Nanobody Designs Against a Fungal Ribosomal Protein/NADH Dehydrogenase Domain-Containing Protein

The target is a ribosomal protein/NADH dehydrogenase domain-containing protein from Fungi incertae sedis.

Target sequence: MSWKSLLSKNIKELRIQLSPAQTSAPGSNGIRDFILSNYKSIKAANPHLPVLIREAPGTEARAIARYAFGAERIISLENLTAAQVETQFKLLAETKPSSSEL

Starting nanobody, numbered sequentially along the chain: QLQLVESGGGLVQPGGSLRLSCEASGFAVRTNVVYWYRQAPGKQRELVAFITGEGFRNYADSVKGRFTISRDNAKNTVYLQMNSLRPEDTAIYYCAKDEIVGGELVEYWGKGTPVTVSS

Folding the sequences together gives this model.
């Protein structure tokens, strides 16, 4: 079983923010490449998990995991390679929220 | 029933342009993810571009800057504008839509529209 199916174990919504492709913002290249390669498989492994992707000029690349009771975890993806982004999402999927985050 | 019908393929010279259409029925393109794939002879089908319900668009590296995915919600149609075409873009182009049926991912595919870029 891949780590991707663990995303929805605790996470109720996953939001991804990045700069638009048409801007000179290479810090979003890794997350954009990761999405290209992994979006379909993440959706397949987590059919009920909303995965919302928003572009905004000047936005540092990041992911926001929403848990029960409105708790959130934010991870920076700025300037990471696609492989490093994968590592961050794997950690996010495998790490339960702390009691202080709930 | 869910259907996807591609059109707009044809023969074009290198450097030329084509606009492919994917007319959907049985679901709204406005709220669904629609993919464009292509398959060259003897090769595996590859993802070219997709557009999500919220309007996020993504492209394979081989087509970035040359292809643009878009949609017309009133016509329930997704487009692929292909500019600066190269011989390596020669393929059958398919649009596709995923759906969750009984907890399983089911893929719906169009019949494809052939594109030939001759040198």
């Amino acid at each position: 079983m891949s780590w991707k199916s663990l995303l929805s174990k605790n996470i109720k919504e996953l939001r991804i923010q990045l700069s638009p492709a048409q801007t000179s913002a290479p810090g979003s290249n890794g997350i954009r490449d990761f999405i290209l390669s992994n979006y379909k498989s993440i959706k397949a492994a987590n059919p009920h998990l909303p995965v919302l992707i928003r572009e905004a000029p000047g936005t540092e690349a990041r992911a926001i995991a929403r848990y029960a009771f409105g708790a959130e975890r934010i991870i920076s993806l700025e300037n990471l390679t696609a492989a490093q982004v994968e590592t961050q999402f794997k950690l996010l999927a495998e790490t339960k929220p702390s009691s202080s985050e709930l | 029933q869910l259907q996807l019908v591609e059109s707009g393929g044809g023969l074009v010279q290198p450097g030329g342009s084509l606009r492919l259409s994917c007319e959907a029925s049985g679901f709204a393109v406005r709220t669904n993810v629609v993919y464009w794939y292509r398959q060259a002879p003897g090769k595996q089908r590859e993802l070219v571009a997709f557009i999500t319900g919220e309007g996020f668009r993504n492209y394979a590296d081989s087509v970035k800057g040359r292809f643009t995915i878009s949609r017309d919600n009133a016509k329930n149609t997704v487009y692929l504008q292909m500019n600066s075409l190269r011989p390596e873009d020669t393929a059958i182009y398919y649009c596709a839509k995923d759906e969750i049926v009984g907890g399983e991912l089911v893929e719906y595919w169009g019949k494809g529209t052939p594109v030939t870029v001759s040198s």

However plausible they look, the structures and binding effects described here are computed predictions, not measurements.

Is Y59R, in the binder's CDR2, predicted to weaken the interaction with the target?

Result: Yes, the modelled interaction weakens, and the starting nanobody remains the baseline, the best design so far. Binder Tyr59 only grazes target Leu36, yet with arginine there is no reliable bound structure. So small a contact does not explain the loss.

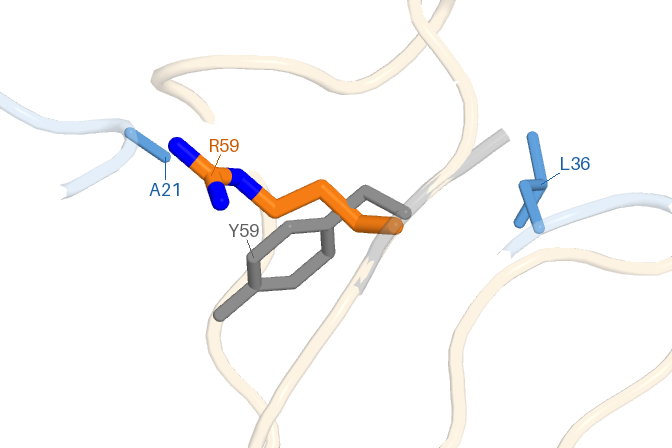
Y59R near target Ala21 and Leu36, with the old side chain in gray, the new one in orange and target residues in blue. Only one of the repeated predictions is pictured each time, with dashes for its possible hydrogen bonds; the text counts only contacts that most of the models share.

Would the F50W design, altered in CDR2, be expected to bind less well than the baseline?

Result: Yes, it is predicted to bind less well. Binder Phe50 rests against Tyr39 on a target helix. Tryptophan is also aromatic, but its larger double ring may not fit the space, and the binder's placement becomes uncertain.

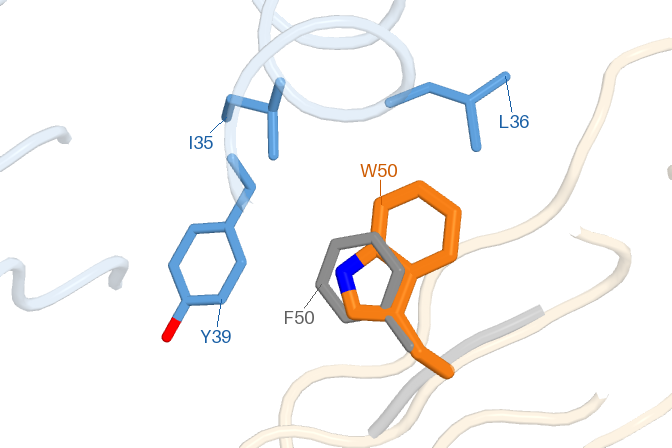
F50W overlaid on the baseline pose, with target Ile35, Leu36 and Tyr39.

Does N58L, in CDR2, leave the binder's predicted affinity intact?

Result: No, computed affinity drops. Binder Asn58 hydrogen-bonds to the backbone of target Arg32 and lies against target Leu36. The leucine design has no dependable pose, plausibly because a hydrocarbon side chain cannot supply that bond.

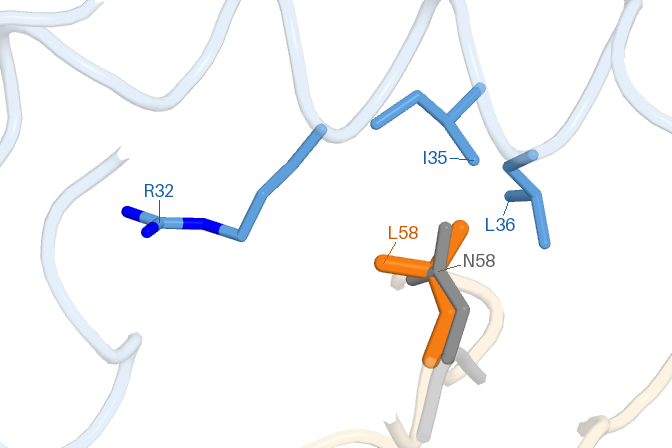
N58L beside target Arg32, Ile35 and Leu36.

Will D98E, in CDR3, let the modelled binder engage the target more strongly?

Result: No, it is predicted to engage far less strongly. Binder Asp98 forms a salt bridge with Lys40 on a target helix. Glutamate keeps the charge, but the complex is no longer modelled with confidence. Its extra methylene may carry the carboxylate out of position.

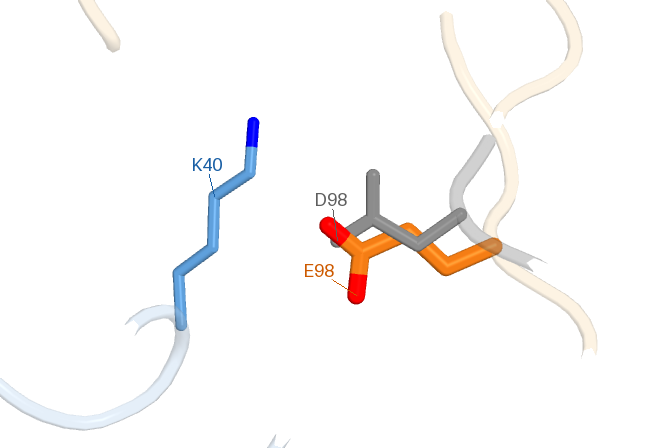
D98E with target Lys40.

Does F50E, in CDR2, reduce the binder's computed affinity?

Result: Yes, predicted affinity decreases. The contact between binder Phe50 and target Tyr39 gives way to an uncertain arrangement. Glutamate removes the aromatic surface and probably puts a charge where shedding water is costly.

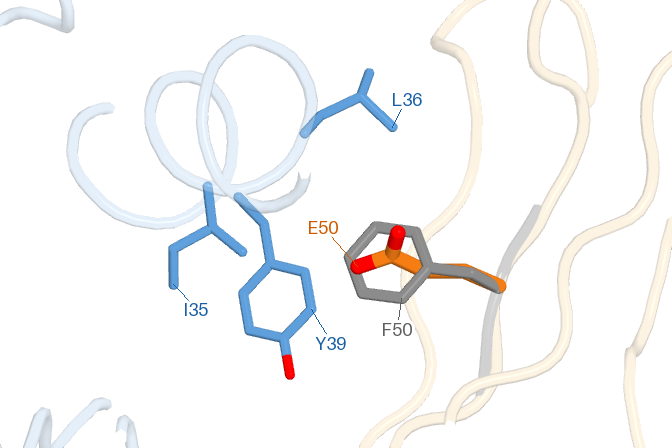
F50E superimposed on the baseline pose, with target Ile35, Leu36 and Tyr39.

Does L105T, in CDR3, weaken the modelled interaction?

Result: No, the predicted interaction tightens, and this design becomes the baseline. Binder Thr105 sits against target Ala44, as leucine does. Elsewhere, binder Ile100 gains contact with target His48, while binder Tyr37 trades its hydrogen bond to target Lys40 for packing. A smaller, more polar residue may let CDR3 settle more comfortably, although the contacts offer no single clear cause.

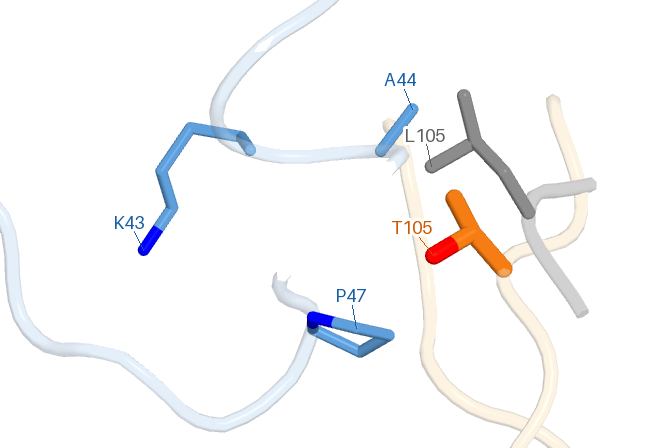
L105T beside target Lys43, Ala44 and Pro47.

Would adding G103D, in CDR3, make the design bind less well than the baseline in the predictions?

Result: No, it is expected to bind better, and the baseline now carries both L105T and G103D. Like glycine, binder Asp103 only brushes Pro47 and His48 in a target loop. However, the backbone of binder Gly102 gains a hydrogen bond to target His48, while binder Ile100 loses its contact with that histidine. The benefit may be indirect, with aspartate favoring a loop shape that presents the neighboring backbone.

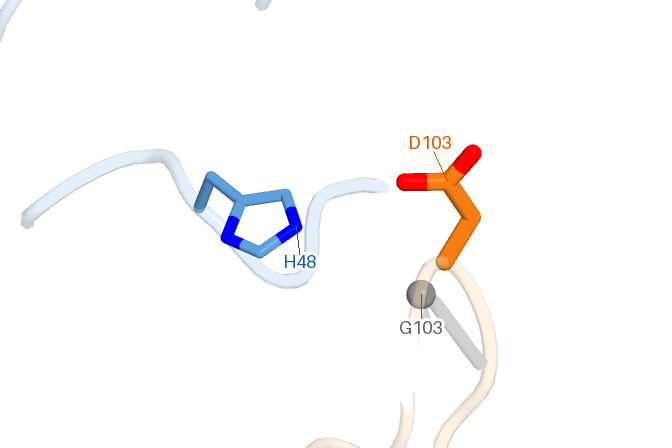
G103D near target His48.

Does N58R, in CDR2, leave the computed affinity intact?

Result: No, predicted affinity falls sharply. Binder Asn58 bonds to the target's Arg32 backbone and touches its Leu36, whereas arginine yields no trustworthy pose. A long, positive side chain is probably ill suited to a short backbone contact, especially beside another arginine.

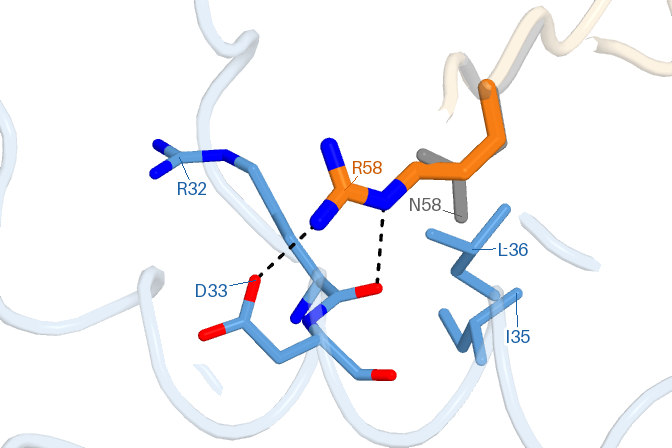
N58R with target Arg32, Asp33, Ile35 and Leu36.

Will D98P, in CDR3, strengthen the binder's predicted engagement?

Result: No, modelled engagement is much weaker, and the binding arrangement is unresolved. Proline cannot reproduce the salt bridge from binder Asp98 to target Lys40. Its ring also restricts the backbone, which may distort the base of CDR3.

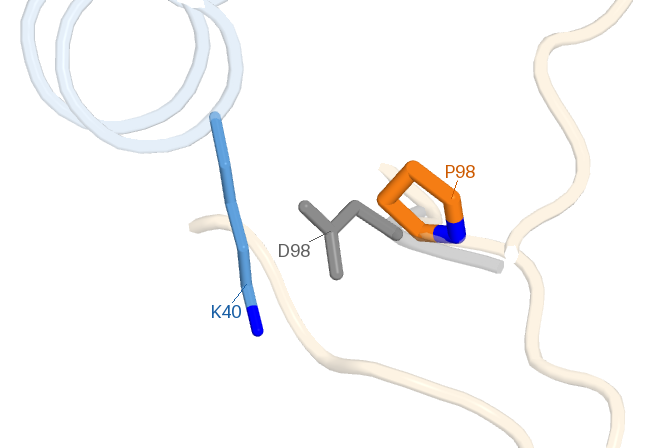
D98P with target Lys40.

Does Y59N, in CDR2, reduce the predicted affinity?

Result: Yes, computed affinity decreases. Binder Asn59 keeps the same marginal contact with target Leu36, but binder Glu54 stops packing against target Ile53. Taken with Y59R, this suggests that the tyrosine supports the shape of CDR2 more than it grips the target.

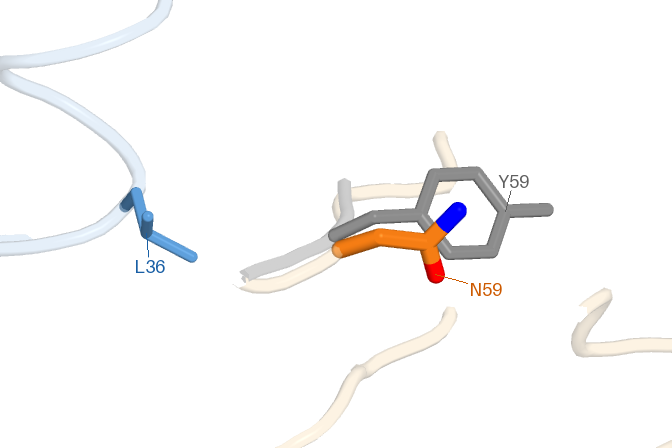
Y59N near target Leu36.

Is E54V, in CDR2, expected to weaken the interaction?

Result: Yes, the predicted interaction weakens greatly. Binder Glu54 lies along Leu52 and Ile53 of a target strand and hydrogen-bonds to the Ile53 backbone. Valine is short, branched and unable to form a side-chain hydrogen bond, which may be why no convincing pose emerges.

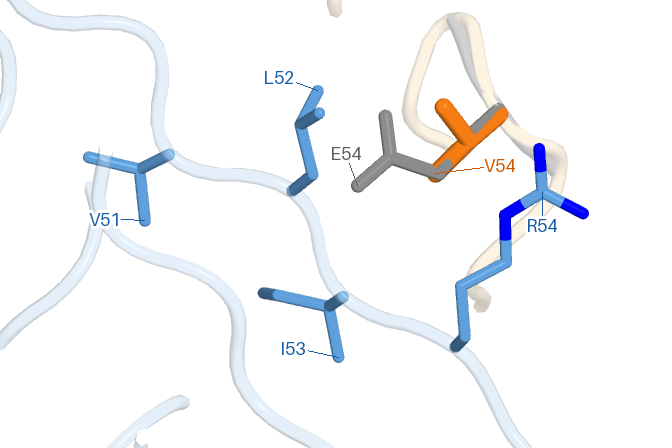
E54V overlaid on the baseline pose, with target Val51, Leu52, Ile53 and Arg54.

Would the E54R design, altered at the same site, be predicted to bind less well than the baseline?

Result: Yes, far less well in the model. The binder's new arginine still touches target Leu52, but both the packing and the hydrogen bond with target Ile53 disappear. Length alone seems insufficient, and a positive charge may also be unwelcome near the target's own Arg54.

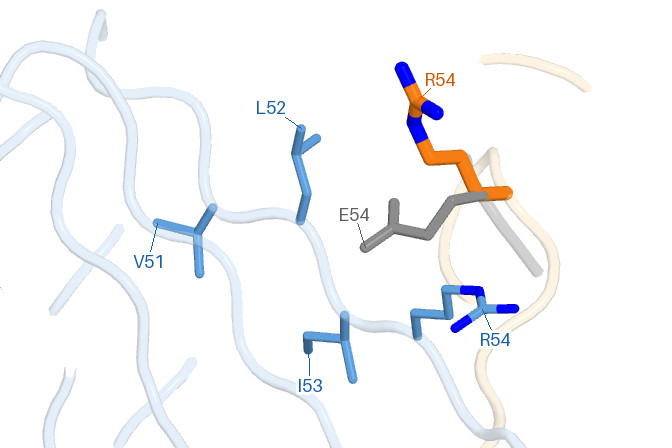
E54R beside target Val51, Leu52, Ile53 and Arg54.

Does V33T, in CDR1, leave the modelled affinity unchanged?

Result: No, predicted affinity increases, and V33T joins L105T and G103D in the baseline. Binder Val33 leans on target Tyr39, and threonine keeps that contact while adding a hydrogen bond to it. Binder Phe50 also gains contact with target Ile35, and binder Glu54 with target Arg54. Threonine has nearly the shape of valine, so it likely supplies a polar partner for the tyrosine without spoiling the fit.

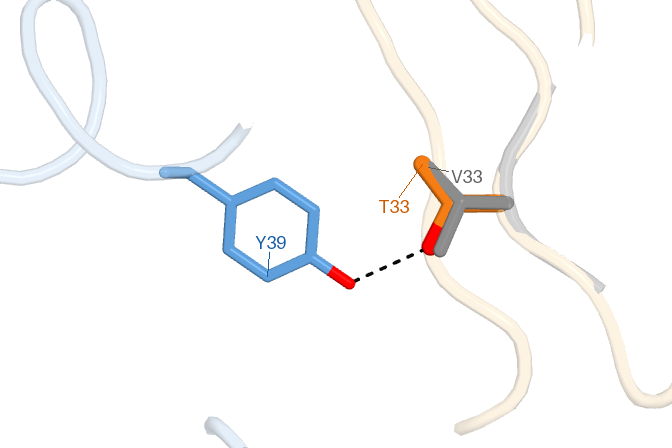
V33T with target Tyr39.

Will F56L, in CDR2, let the binder engage more strongly in the model?

Result: No, it is expected to engage much less strongly. Binder Phe56 nestles between target Ile35, on a helix, and target Leu18, Ile53 and Glu55, on strands. With leucine, the binder cannot be placed reliably. Being hydrophobic is apparently not enough, and the broad, flat ring may be needed to span this site.

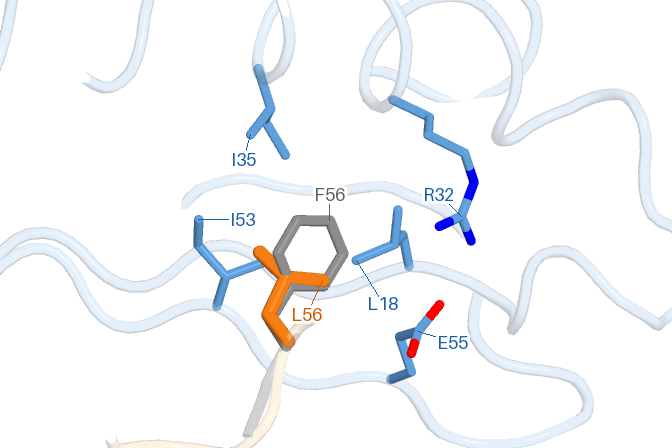
F56L superimposed on the baseline pose, with target Leu18, Arg32, Ile35, Ile53 and Glu55.

Does E54Y, in CDR2, lower the binder's expected affinity?

Result: Yes, computed affinity drops steeply. In this baseline, binder Glu54 contacts target Leu52, Ile53 and Arg54 and bonds to the Ile53 backbone. Tyrosine leaves the pose in doubt. Although it can form hydrogen bonds, its bulky, neutral ring probably cannot mimic a flexible carboxylate side chain.

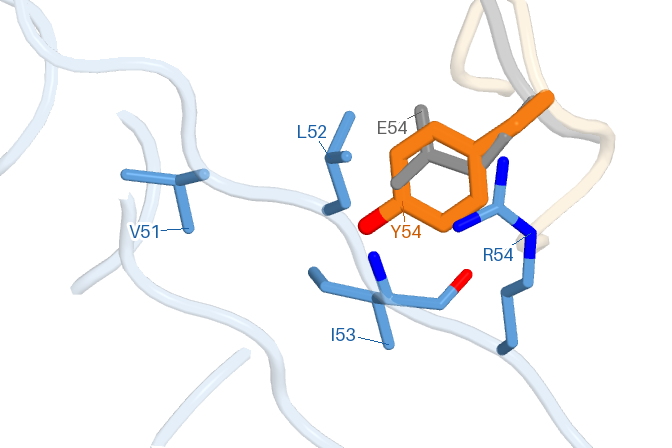
E54Y overlaid on the baseline pose, with target Val51, Leu52, Ile53 and Arg54.

Does T105L, which restores the starting residue in CDR3, weaken the predicted interaction?

Result: Yes, the modelled interaction weakens, so threonine stays. Binder Thr105 contacts target Ala44, while leucine also reaches target Lys43 and Pro47, and binder Ile100 again meets target His48. These added contacts do not explain the decline, but threonine is now favored over leucine in two sequence backgrounds. Touching more of the target need not improve a design.

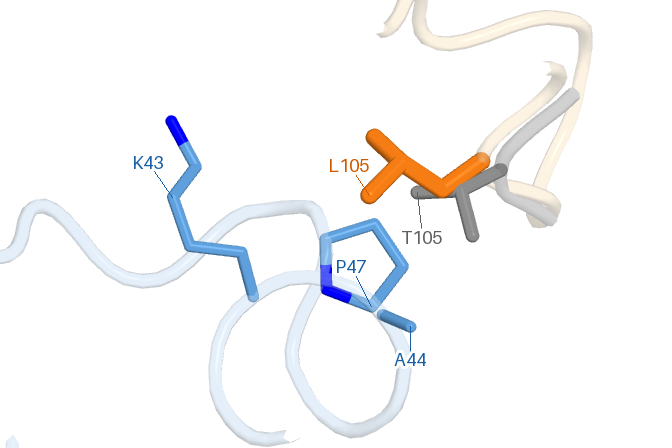
T105L beside target Lys43, Ala44 and Pro47.

Would the F56D design, altered in CDR2, be expected to bind less well than the baseline?

Result: Yes, predicted binding is far poorer. The ring of binder Phe56 is no longer there to meet target Leu18, Ile35, Ile53 and Glu55, and no credible pose results. Aspartate likely leaves this largely nonpolar site unfilled while bringing a like charge near target Glu55.

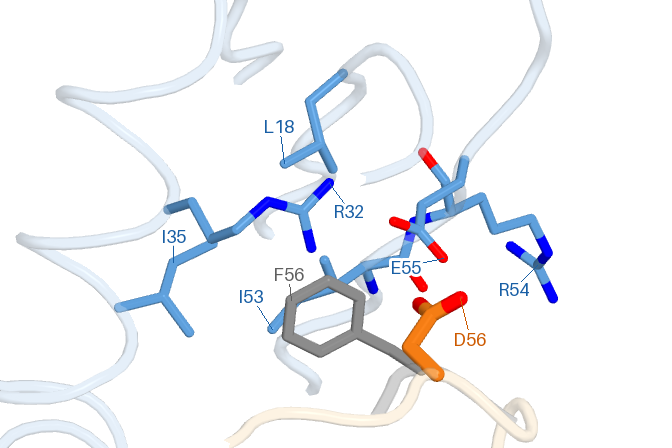
F56D superimposed on the baseline pose, with target residues including Leu18, Ile35, Ile53 and Glu55.

The best design overall combines V33T, G103D and L105T. It is predicted to bind far better than the starting nanobody, and its interface is modelled with confidence.

Final sequence: QLQLVESGGGLVQPGGSLRLSCEASGFAVRTNTVYWYRQAPGKQRELVAFITGEGFRNYADSVKGRFTISRDNAKNTVYLQMNSLRPEDTAIYYCAKDEIVGDETVEYWGKGTPVTVSS

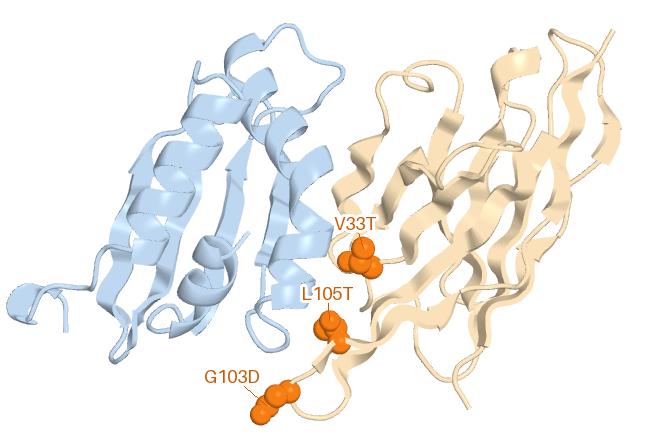
The whole final complex, with the target in pale blue, the binder in pale orange and the side chains that differ from the start as orange spheres.

Against this target, the predictions favor keeping CDR2 as it is. Binder Phe56 spans the site around target Leu18, Ile35 and Ile53, and binder Phe50 covers target Ile35, Leu36 and Tyr39. Binder Glu54 and Asn58 supply hydrogen bonds to the target backbone, while binder Tyr59 is preferred despite little direct contact. In CDR1, the small hydroxyl-bearing Thr33 suits target Tyr39.

In CDR3, the predictions favor the short acidic Asp98 opposite target Lys40, which also pairs with binder Glu107. They prefer threonine to leucine at binder position 105, and aspartate to glycine at 103, possibly for the loop shape it allows.

The replacements they disfavor most in the binder are those that remove the ring at 56, exchange the glutamate at 54, put arginine at 58, or lengthen or remove the acid at 98. Chemical resemblance is an unreliable guide here, since D98E, F56L and F50W each preserve a general property of the side chain yet lower predicted binding.